# Mutating a nanobody against an HTH merR-type domain-containing protein

The target was a bacterial HTH merR-type domain-containing protein.

Target sequence: MANSKTIIHHSLFAEKEVEMDKKERQRRGLLKIGEVAKLCGVPKSTIRYYTDMGILKYVARTPGGVRLYPARETLMKMEMIKSLNKRRFTLKEIIEKLKK

Starting nanobody, numbered sequentially along the chain: QVQLQESGGGLVQAGGSLRLSCAASGSTSSIKSTGWYRQAPGKQRELLASILISGRKYYADSVKDRFTISRDNAKNTVYLQINSLKPEDTAVYYCNSANLDSSGRTVDYWGQGTQVTVSS

A model of the two together, with the target as the first chain:
């Protein structure tokens, strides 16, 4: 049951074939897409959408192919998105503020 | 720019508790997140808990039942209550605050660290 897979940290937008065990995932503060969705109170499809738009970035996948997100950056960005939505910014404007 | 000052560490018996404090000064209105990390000798630094500007909290599974993060906005201070301490909790505990720059990238500020030592 021990995992020997190497963690590879890569730059933004790259998909990675990286297997990462649960202990290492937790040590690095990485969340599965479903965990992000639950913490943010949104569907997984919303997290996928913002990933596709370049606002959110995953850095690795589980052995089962599930996207892994850095917890702090992702939660901060989701909070910014929700704040901008409440202030009636359009999706286009939100992307411009956060996609860099 | 933000300066962070940690306090509250020390030597404690297994089963005991400590409250760590992280006082922020400087451009504190820019902070979007404050979190606690720890690093034991020979190990990489690990994220334990974060509190976001909204008050939303995140906990690593390893500590979620024993650690509590909280914030006092009037004092610009974030606390980490660490209960039921075990020898494996021995580490330097670091406060981190974070903002997003104009490019949407995280800008991090770190405190100096406070030692927590748990004796059996």
């Amino acid at each position: 049951m021990a995992n020997s897979k190497t963690i590879i940290h890569h730059s933004l937008f790259a998909e990675k074939e990286v297997e990462m065990d649960k202990k290492e995932r937790q040590r690095r503060g990485l969340l599965k897409i479903g965990e992000v969705a639950k913490l943010c109170g949104v569907p997984k499809s919303t997290i996928r959408y913002y990933t596709d738009m370049g606002i959110l970035k995953y850095v690795a996948r589980t052995p089962g192919g599930v996207r892994l997100y850095p917890a702090r950056e992702t939660l901060m960005k989701m909070e910014m998105i929700k704040s901008l939505n409440k202030r009636r910014f359009t999706l286009k404007e939100i992307i411009e503020k956060l996609k860099k | 720019q933000v300066q962070l000052q940690e306090s509250g560490g020390g030597l404690v018996q297994a089963g005991g508790s400590l409250r760590l404090s992280c006082a922020a000064s400087g451009s504190t209105s820019s902070i979007k997140s404050t979190g606690w990390y720890r690093q034991a000798p020979g190990k990489q630094r690990e994220l334990l808990a974060s509190i976001l500007i909204s008050g939303r909290k995140y906990y690593a599974d390893s500590v979620k039942d024993r650690f509590t993060i909280s914030r006092d906005n009037a004092k610009n201070t974030v606390y980490l209550q660490i209960n039921s301490l075990k020898p494996e909790d021995t580490a330097v505990y670091y406060c981190n605050s974070a903002n997003l720059d104009s490019s949407g990238r995280t800008v991090d500020y770190w405190g100096q660290g406070t030692q927590v030592t748990v004796s059996s």

All structures and binding outcomes described here were predicted by computation, and none was measured.

## Y58R

The predicted effect of Y58R was strongly negative. In the starting design, Tyr58 of CDR2 rested against the target's Leu31 and Ala71. With arginine there, the nanobody could not be placed reliably on the target. A flexible, charged side chain was probably a poor substitute for an aromatic ring on this nonpolar patch.

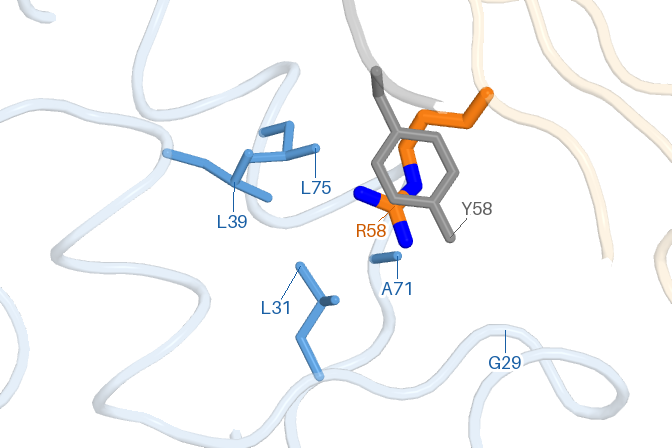
Y58R beside target Leu31, Leu39 and Ala71, with the old side chain in gray, the new one in orange and target residues in blue. The close-ups each come from a single predicted structure, whose polar contacts are dashed; some don't hold up in repeat predictions, and the text doesn't count them.

## R56A + Y58W + S102M + S103N

Together, R56A + Y58W + S102M + S103N had a negative predicted effect. Arg56 in CDR2 had formed a salt bridge with target Glu79 and lain against target Leu39, hydrogen-bonding to its backbone; alanine made no lasting contact. Trp58 kept target Leu31 but exchanged Ala71 for Gly29, and the backbone of binder Ser54 lost its hydrogen bond to target Glu79. In CDR3, Met102 and Asn103 only grazed the target's C-terminal end. The CDR2 changes seemed the likelier cause, although none was isolated.

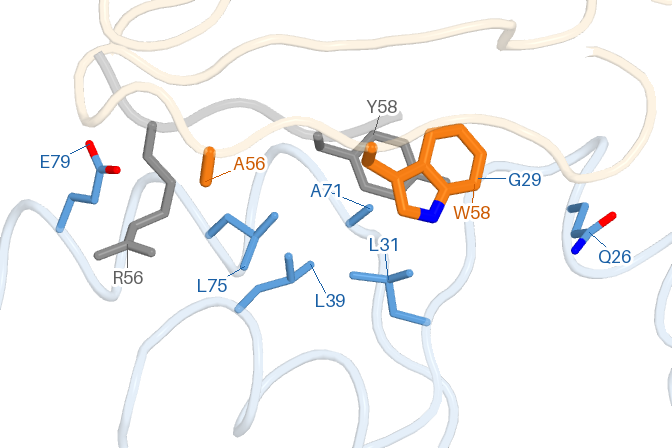
Y58W and R56A with nearby target residues, including Gly29, Leu31, Leu39, Ala71 and Glu79.

## G104E

G104E proved strongly negative in the prediction. The backbone of Gly104, in CDR3, had hydrogen-bonded to target Lys77. Glutamate might have paired with that lysine, yet no dependable model of the complex emerged. The loop may have needed glycine's conformational freedom, or lacked room for a side chain.

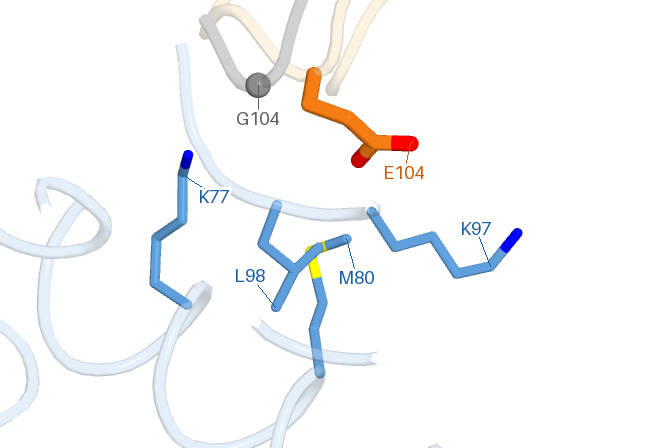
G104E near target Lys77, Met80, Lys97 and Leu98.

## N96W

For N96W, the predicted effect was large and negative. Asn96, at the base of CDR3, had made a hydrogen bond to target Arg72, and the candidate had no well-defined binding mode. Tryptophan lacks asparagine's acceptor oxygen and is much larger, so it plausibly both deprived the arginine of a partner and crowded it.

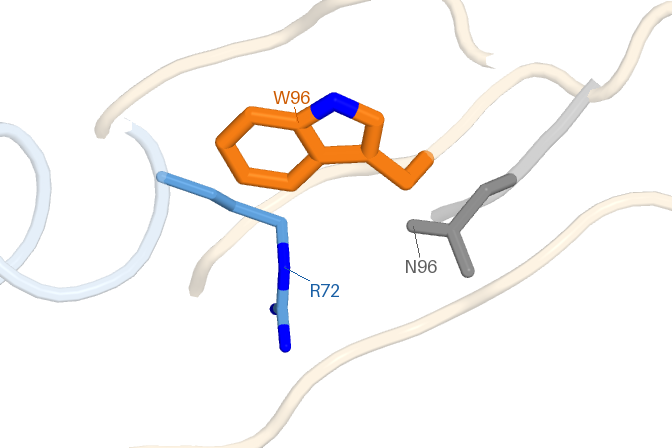
N96W next to target Arg72.

## S50G + I53T + S54Y + T106F

The candidate carrying S50G + I53T + S54Y + T106F showed a strongly negative predicted effect. In CDR2, Ser50 and Ile53 had lightly touched target Arg72 and Glu79, respectively, while Ser54 had hydrogen-bonded to that glutamate through both backbone and side chain. Thr106 in CDR3 had leaned on target Met76. The new complex was too uncertain for its contacts to be read. Two aromatic rings replacing small polar groups may have been hard to accommodate, but no single mutation could be blamed.

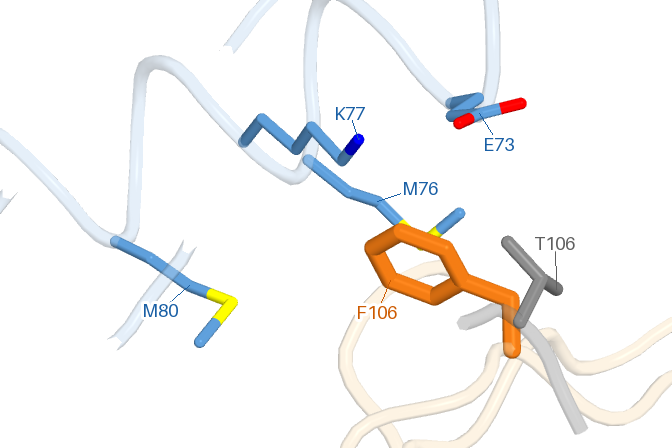
T106F among target Glu73, Met76, Lys77 and Met80.

## S54H

On its own, S54H had a negative predicted effect. Histidine still lay against target Glu79 but made neither of the serine's hydrogen bonds. A new bond from the backbone of framework Arg45 to target Arg27 did not make up the difference. A small hydroxyl group apparently met the carboxylate better than an imidazole ring did.

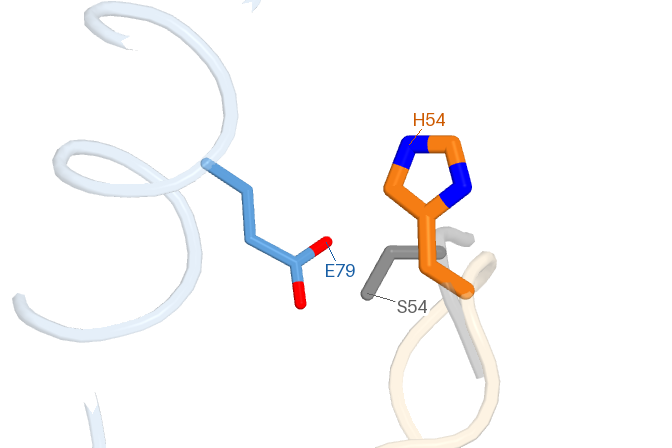
S54H beside target Glu79.

## S103G

The prediction for S103G was neutral, and the mutation was not kept. Ser103 in CDR3 had rested on Lys100, the target's last residue, whereas glycine only brushed the target from Lys97 to Lys100. This peripheral side-chain contact seemed to contribute little.

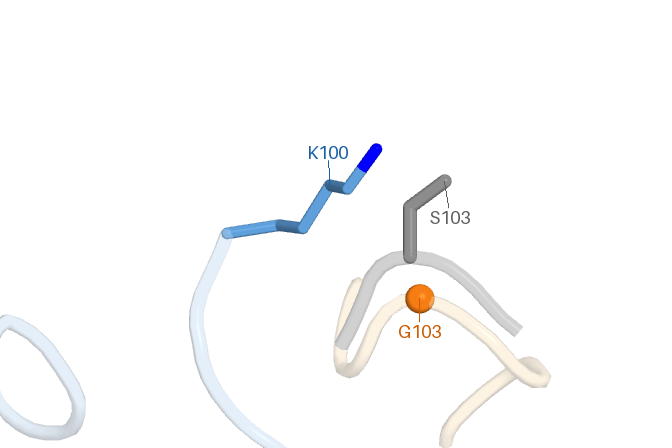
S103G near target Lys100.

## S50G + L52K + N96F + L100I

Combining S50G + L52K + N96F + L100I gave a strongly negative predicted effect, leaving the starting design as the running best. Leu52 in CDR2 had nestled against target Leu75, Met76 and Glu79, and Leu100 in CDR3 against target Met76 and Met80. Binder Asn96 had bonded to target Arg72, which Ser50 skimmed. The candidate could not be positioned with any certainty. Placing a charge on a largely nonpolar helix face and removing an acceptor for the arginine were both plausible causes.

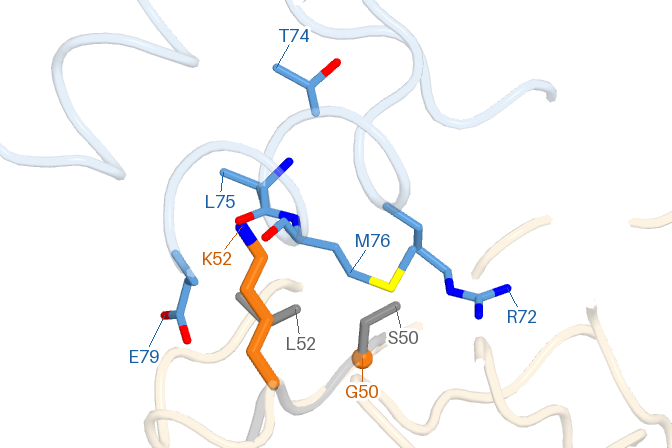
L52K and S50G, laid onto the earlier design's pose, near target Arg72, Leu75, Met76 and Glu79.

## D108Q

D108Q had a positive predicted effect, and this candidate became the running best. Asp108 in CDR3 had formed a salt bridge with target Arg72, which glutamine hardly reached. The arginine instead gained hydrogen bonds from the backbone of binder Ser33 and Asn96, and framework Leu47 formed a backbone-to-backbone bond with target Arg27. Binder Ser54 lost its backbone bond to target Glu79. Releasing the salt bridge may have let the arginine settle among better-placed neutral partners.

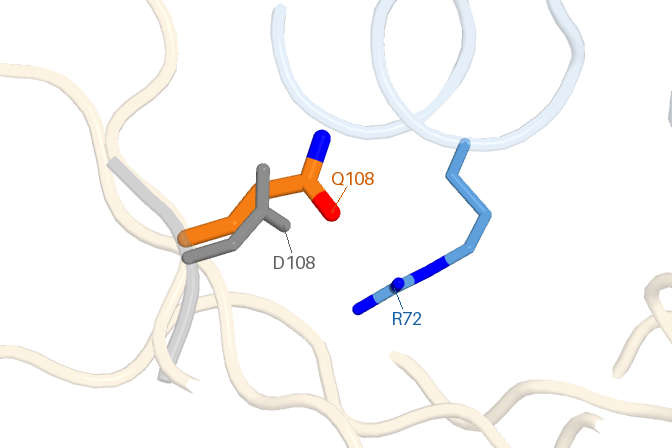
D108Q beside target Arg72.

## K32Q + L52F + N99T + R105N

Against the new running best, the predicted effect of K32Q + L52F + N99T + R105N was negative. Gln32 in CDR1 preserved the contact with target Met76, and Phe52 added target Arg72 to the leucine's partners. In CDR3, Thr99 lost a faint contact with target Met76, while Asn105 gained one with target Lys100.

Elsewhere, binder Tyr58 traded target Leu31 for Leu75, and binder Leu100 came away from target Lys77. The larger ring at position 52 might have disturbed the fit, but its part could not be separated from the others.

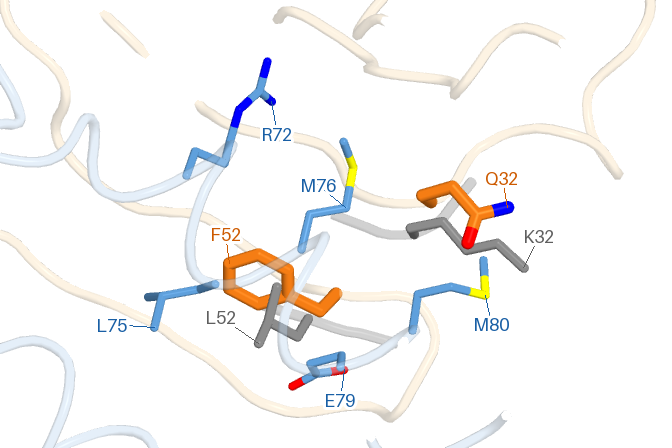
L52F and K32Q with target Arg72, Leu75, Met76, Glu79 and Met80.

## N99W

N99W was neutral in its predicted effect and was not carried forward. Asparagine and tryptophan alike made only glancing contact with target Met76, suggesting that this CDR3 side chain lay mostly outside the interface.

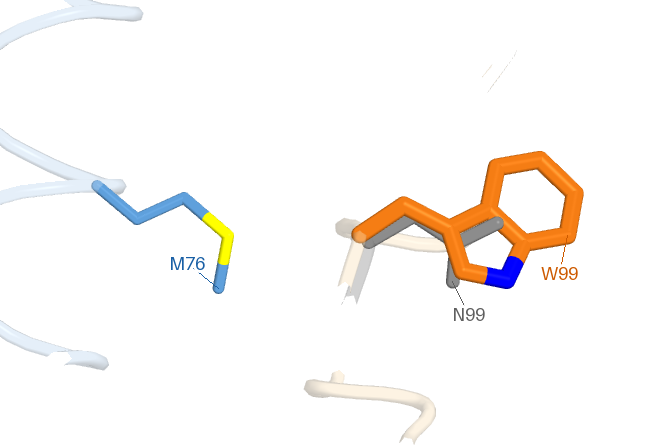
N99W near target Met76.

## R56L

With R56L the predicted effect was positive, and the mutation joined D108Q in the running best. Binder Arg56 had offered a salt bridge to target Glu79 and a hydrogen bond to the backbone of target Leu39, but it also sat near the like charge of target Lys82. Leucine gave up both bonds and lightly touched target Leu39 and Leu75.

Binder Leu47 gained contact with target Gly29, binder Thr106 left target Met76, and binder Arg105 approached the similarly charged target Lys100. Relief from repulsion at position 56, with a better match to the two target leucines, may have outweighed the lost bonds.

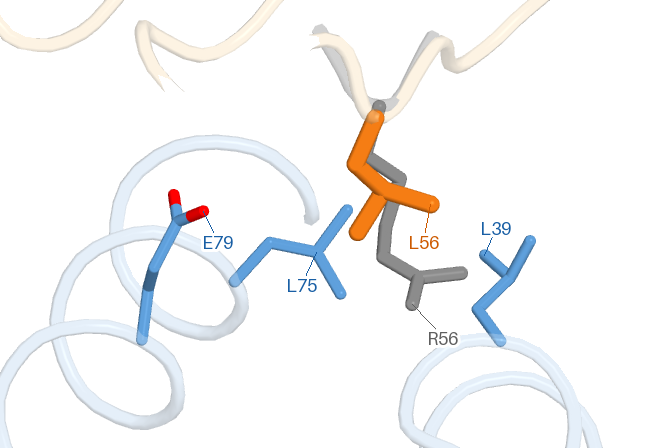
R56L among target Leu39, Leu75 and Glu79.

## N96A

A strongly negative predicted effect followed N96A. Binder Asn96 had held target Arg72 through both backbone and side-chain hydrogen bonds. Alanine kept no stable contact, and the nanobody bound in a different arrangement in the model. Since a small replacement fared badly, as tryptophan had, the loss of hydrogen bonding offered a better explanation than crowding alone.

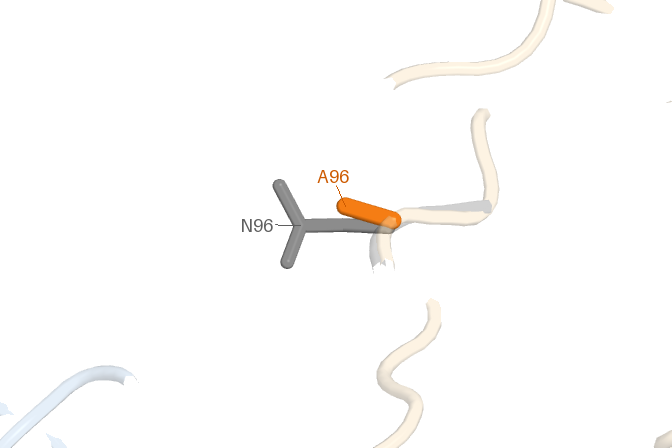
N96A, with the old binder laid onto the new pose and no target residue close enough to be drawn.

## N99W

Tried again, now alongside Leu56, N99W once more had a neutral predicted effect and was set aside. Position 99 still only skimmed target Met76. Binder Thr106 regained contact with that methionine as binder Leu52 lost it, with no evident net benefit.

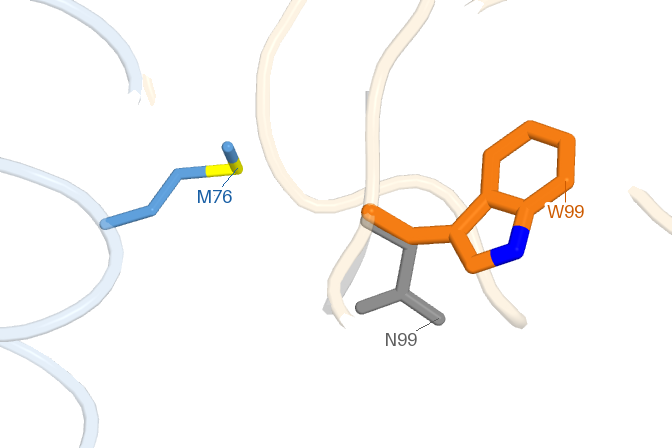
N99W beside target Met76.

## L100D

The predicted effect of L100D was negative by a wide margin. Binder Leu100 had lain against target Met76 and Lys77, whereas aspartate scarcely reached target Met76 and Met80. The backbone bond between binder Leu47 and target Arg27 also disappeared, and binder Arg105 moved away from target Lys100. Despite the nearby lysine, this site appeared to call for a hydrophobic side chain, and a short carboxylate would be costly to bury there.

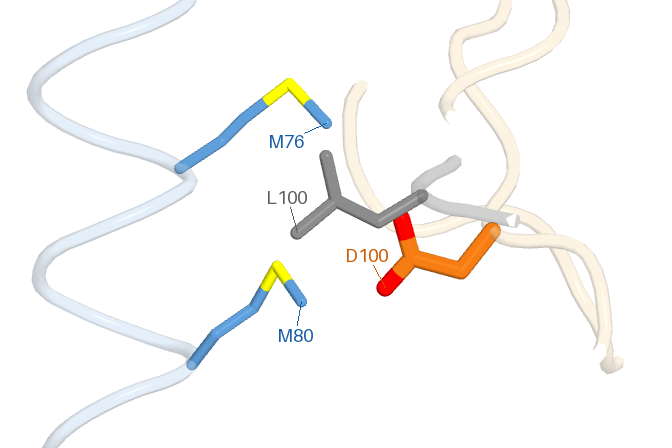
L100D near target Met76 and Met80, with the old binder laid onto the new pose.

## S50M + I53V + K57R + N96S

S50M + I53V + K57R + N96S came out neutral in the prediction, so the running best stood. In CDR2, Met50 kept the contact with target Arg72 and extended it to Ala71, while Val53 and Arg57 remained marginal. Binder Ser96 retained both hydrogen bonds to target Arg72.

That arginine lost its backbone bond from binder Ser33, its bond from Tyr37 and its contact with Leu47, but met binder Ala98. Binder Leu100 also reached target Met80. The result was consistent with a need for a small hydrogen-bonding residue at position 96, although the accompanying mutations could have masked a cost.

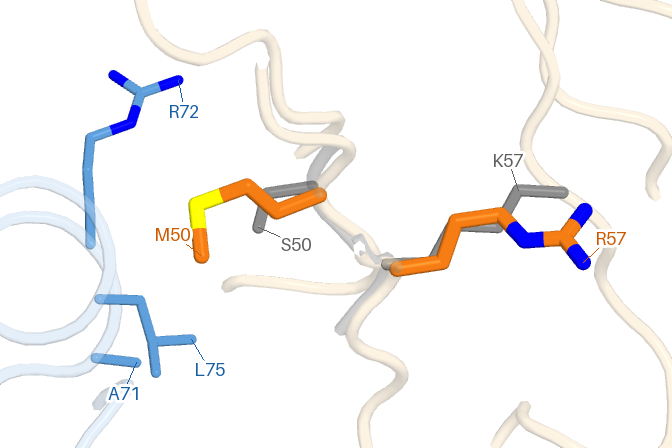
S50M and K57R with target Ala71, Arg72 and Leu75.

## K32N + L56V + S97N + N99W

The predicted effect of K32N + L56V + S97N + N99W was positive, and all four mutations entered the running best. Binder Val56 sat against target Leu75, which leucine had only brushed. In CDR1, Asn32 largely withdrew from target Met76, while neighboring Ile31 settled onto target Met76, Glu79 and Met80. In CDR3, Asn97 and Trp99 stayed at the fringes of target Arg72 and Met76, respectively.

Binder Leu47 lost contact with target Gly29, and binder Arg105 moved clear of the like-charged target Lys100. The added nonpolar contact along the target helix was a plausible source of the gain. N99W alone had been neutral, and none of the other mutations was tested separately.

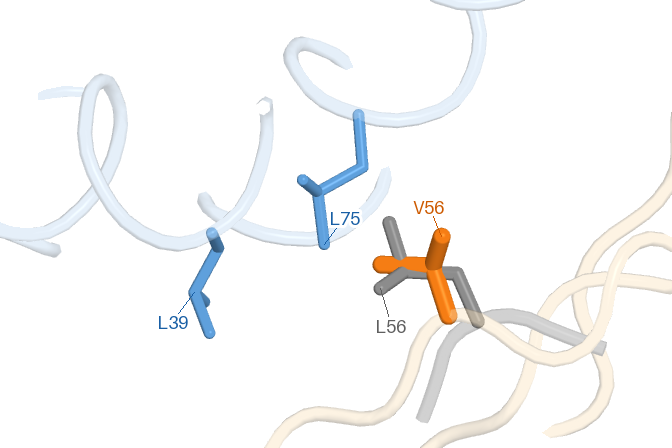
L56V beside target Leu39 and Leu75.

## What this target wants from a binder

The best design overall carried K32N + R56V + S97N + N99W + D108Q. Relative to the start, the predicted effect was strongly positive, and the interface was modelled with confidence.

Final nanobody: QVQLQESGGGLVQAGGSLRLSCAASGSTSSINSTGWYRQAPGKQRELLASILISGVKYYADSVKDRFTISRDNAKNTVYLQINSLKPEDTAVYYCNNAWLDSSGRTVQYWGQGTQVTVSS

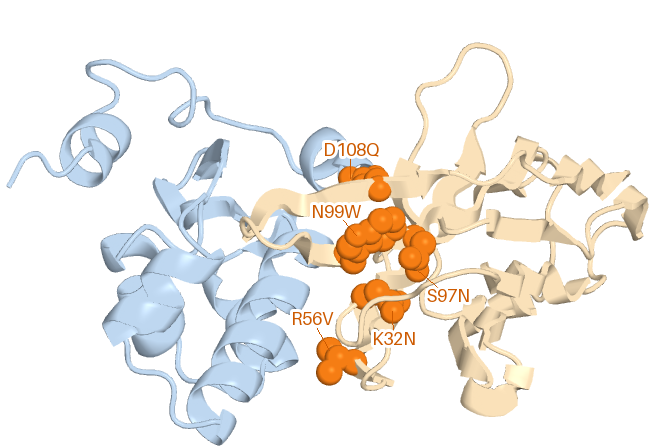
The whole final complex, with the target in pale blue, the binder in pale orange and the side chains that differ from the start as orange spheres.

The predictions favored neutral hydrogen-bonding partners around target Arg72, supplied by binder Ser33, Tyr37 and Asn96. Position 96 suited a small polar side chain: asparagine, or serine in one combination. At position 108, glutamine was preferred to a salt-bridging aspartate.

They also favored hydrophobic cover for the target helix bearing Leu75, Met76 and Met80, provided by binder Ile31, Leu52, Val56, Ala98 and Leu100. Beside this patch, binder Tyr58 lay over target Gly29, Leu31, Leu39 and Ala71, and the small Ser54 bonded to target Glu79. The framework took part too, with residues 44 to 47 gathered around target Arg27 and Asp61 bonded to target Gln26.

The predictions argued against arginine at binder positions 56 and 58, aspartate at 100, glutamate in place of Gly104, histidine at 54, and alanine or tryptophan at 96. Positions 99 and 103 tolerated the single changes tried. Overall, they favored nonpolar fit and well-placed neutral hydrogen bonds over the salt bridges of the starting design.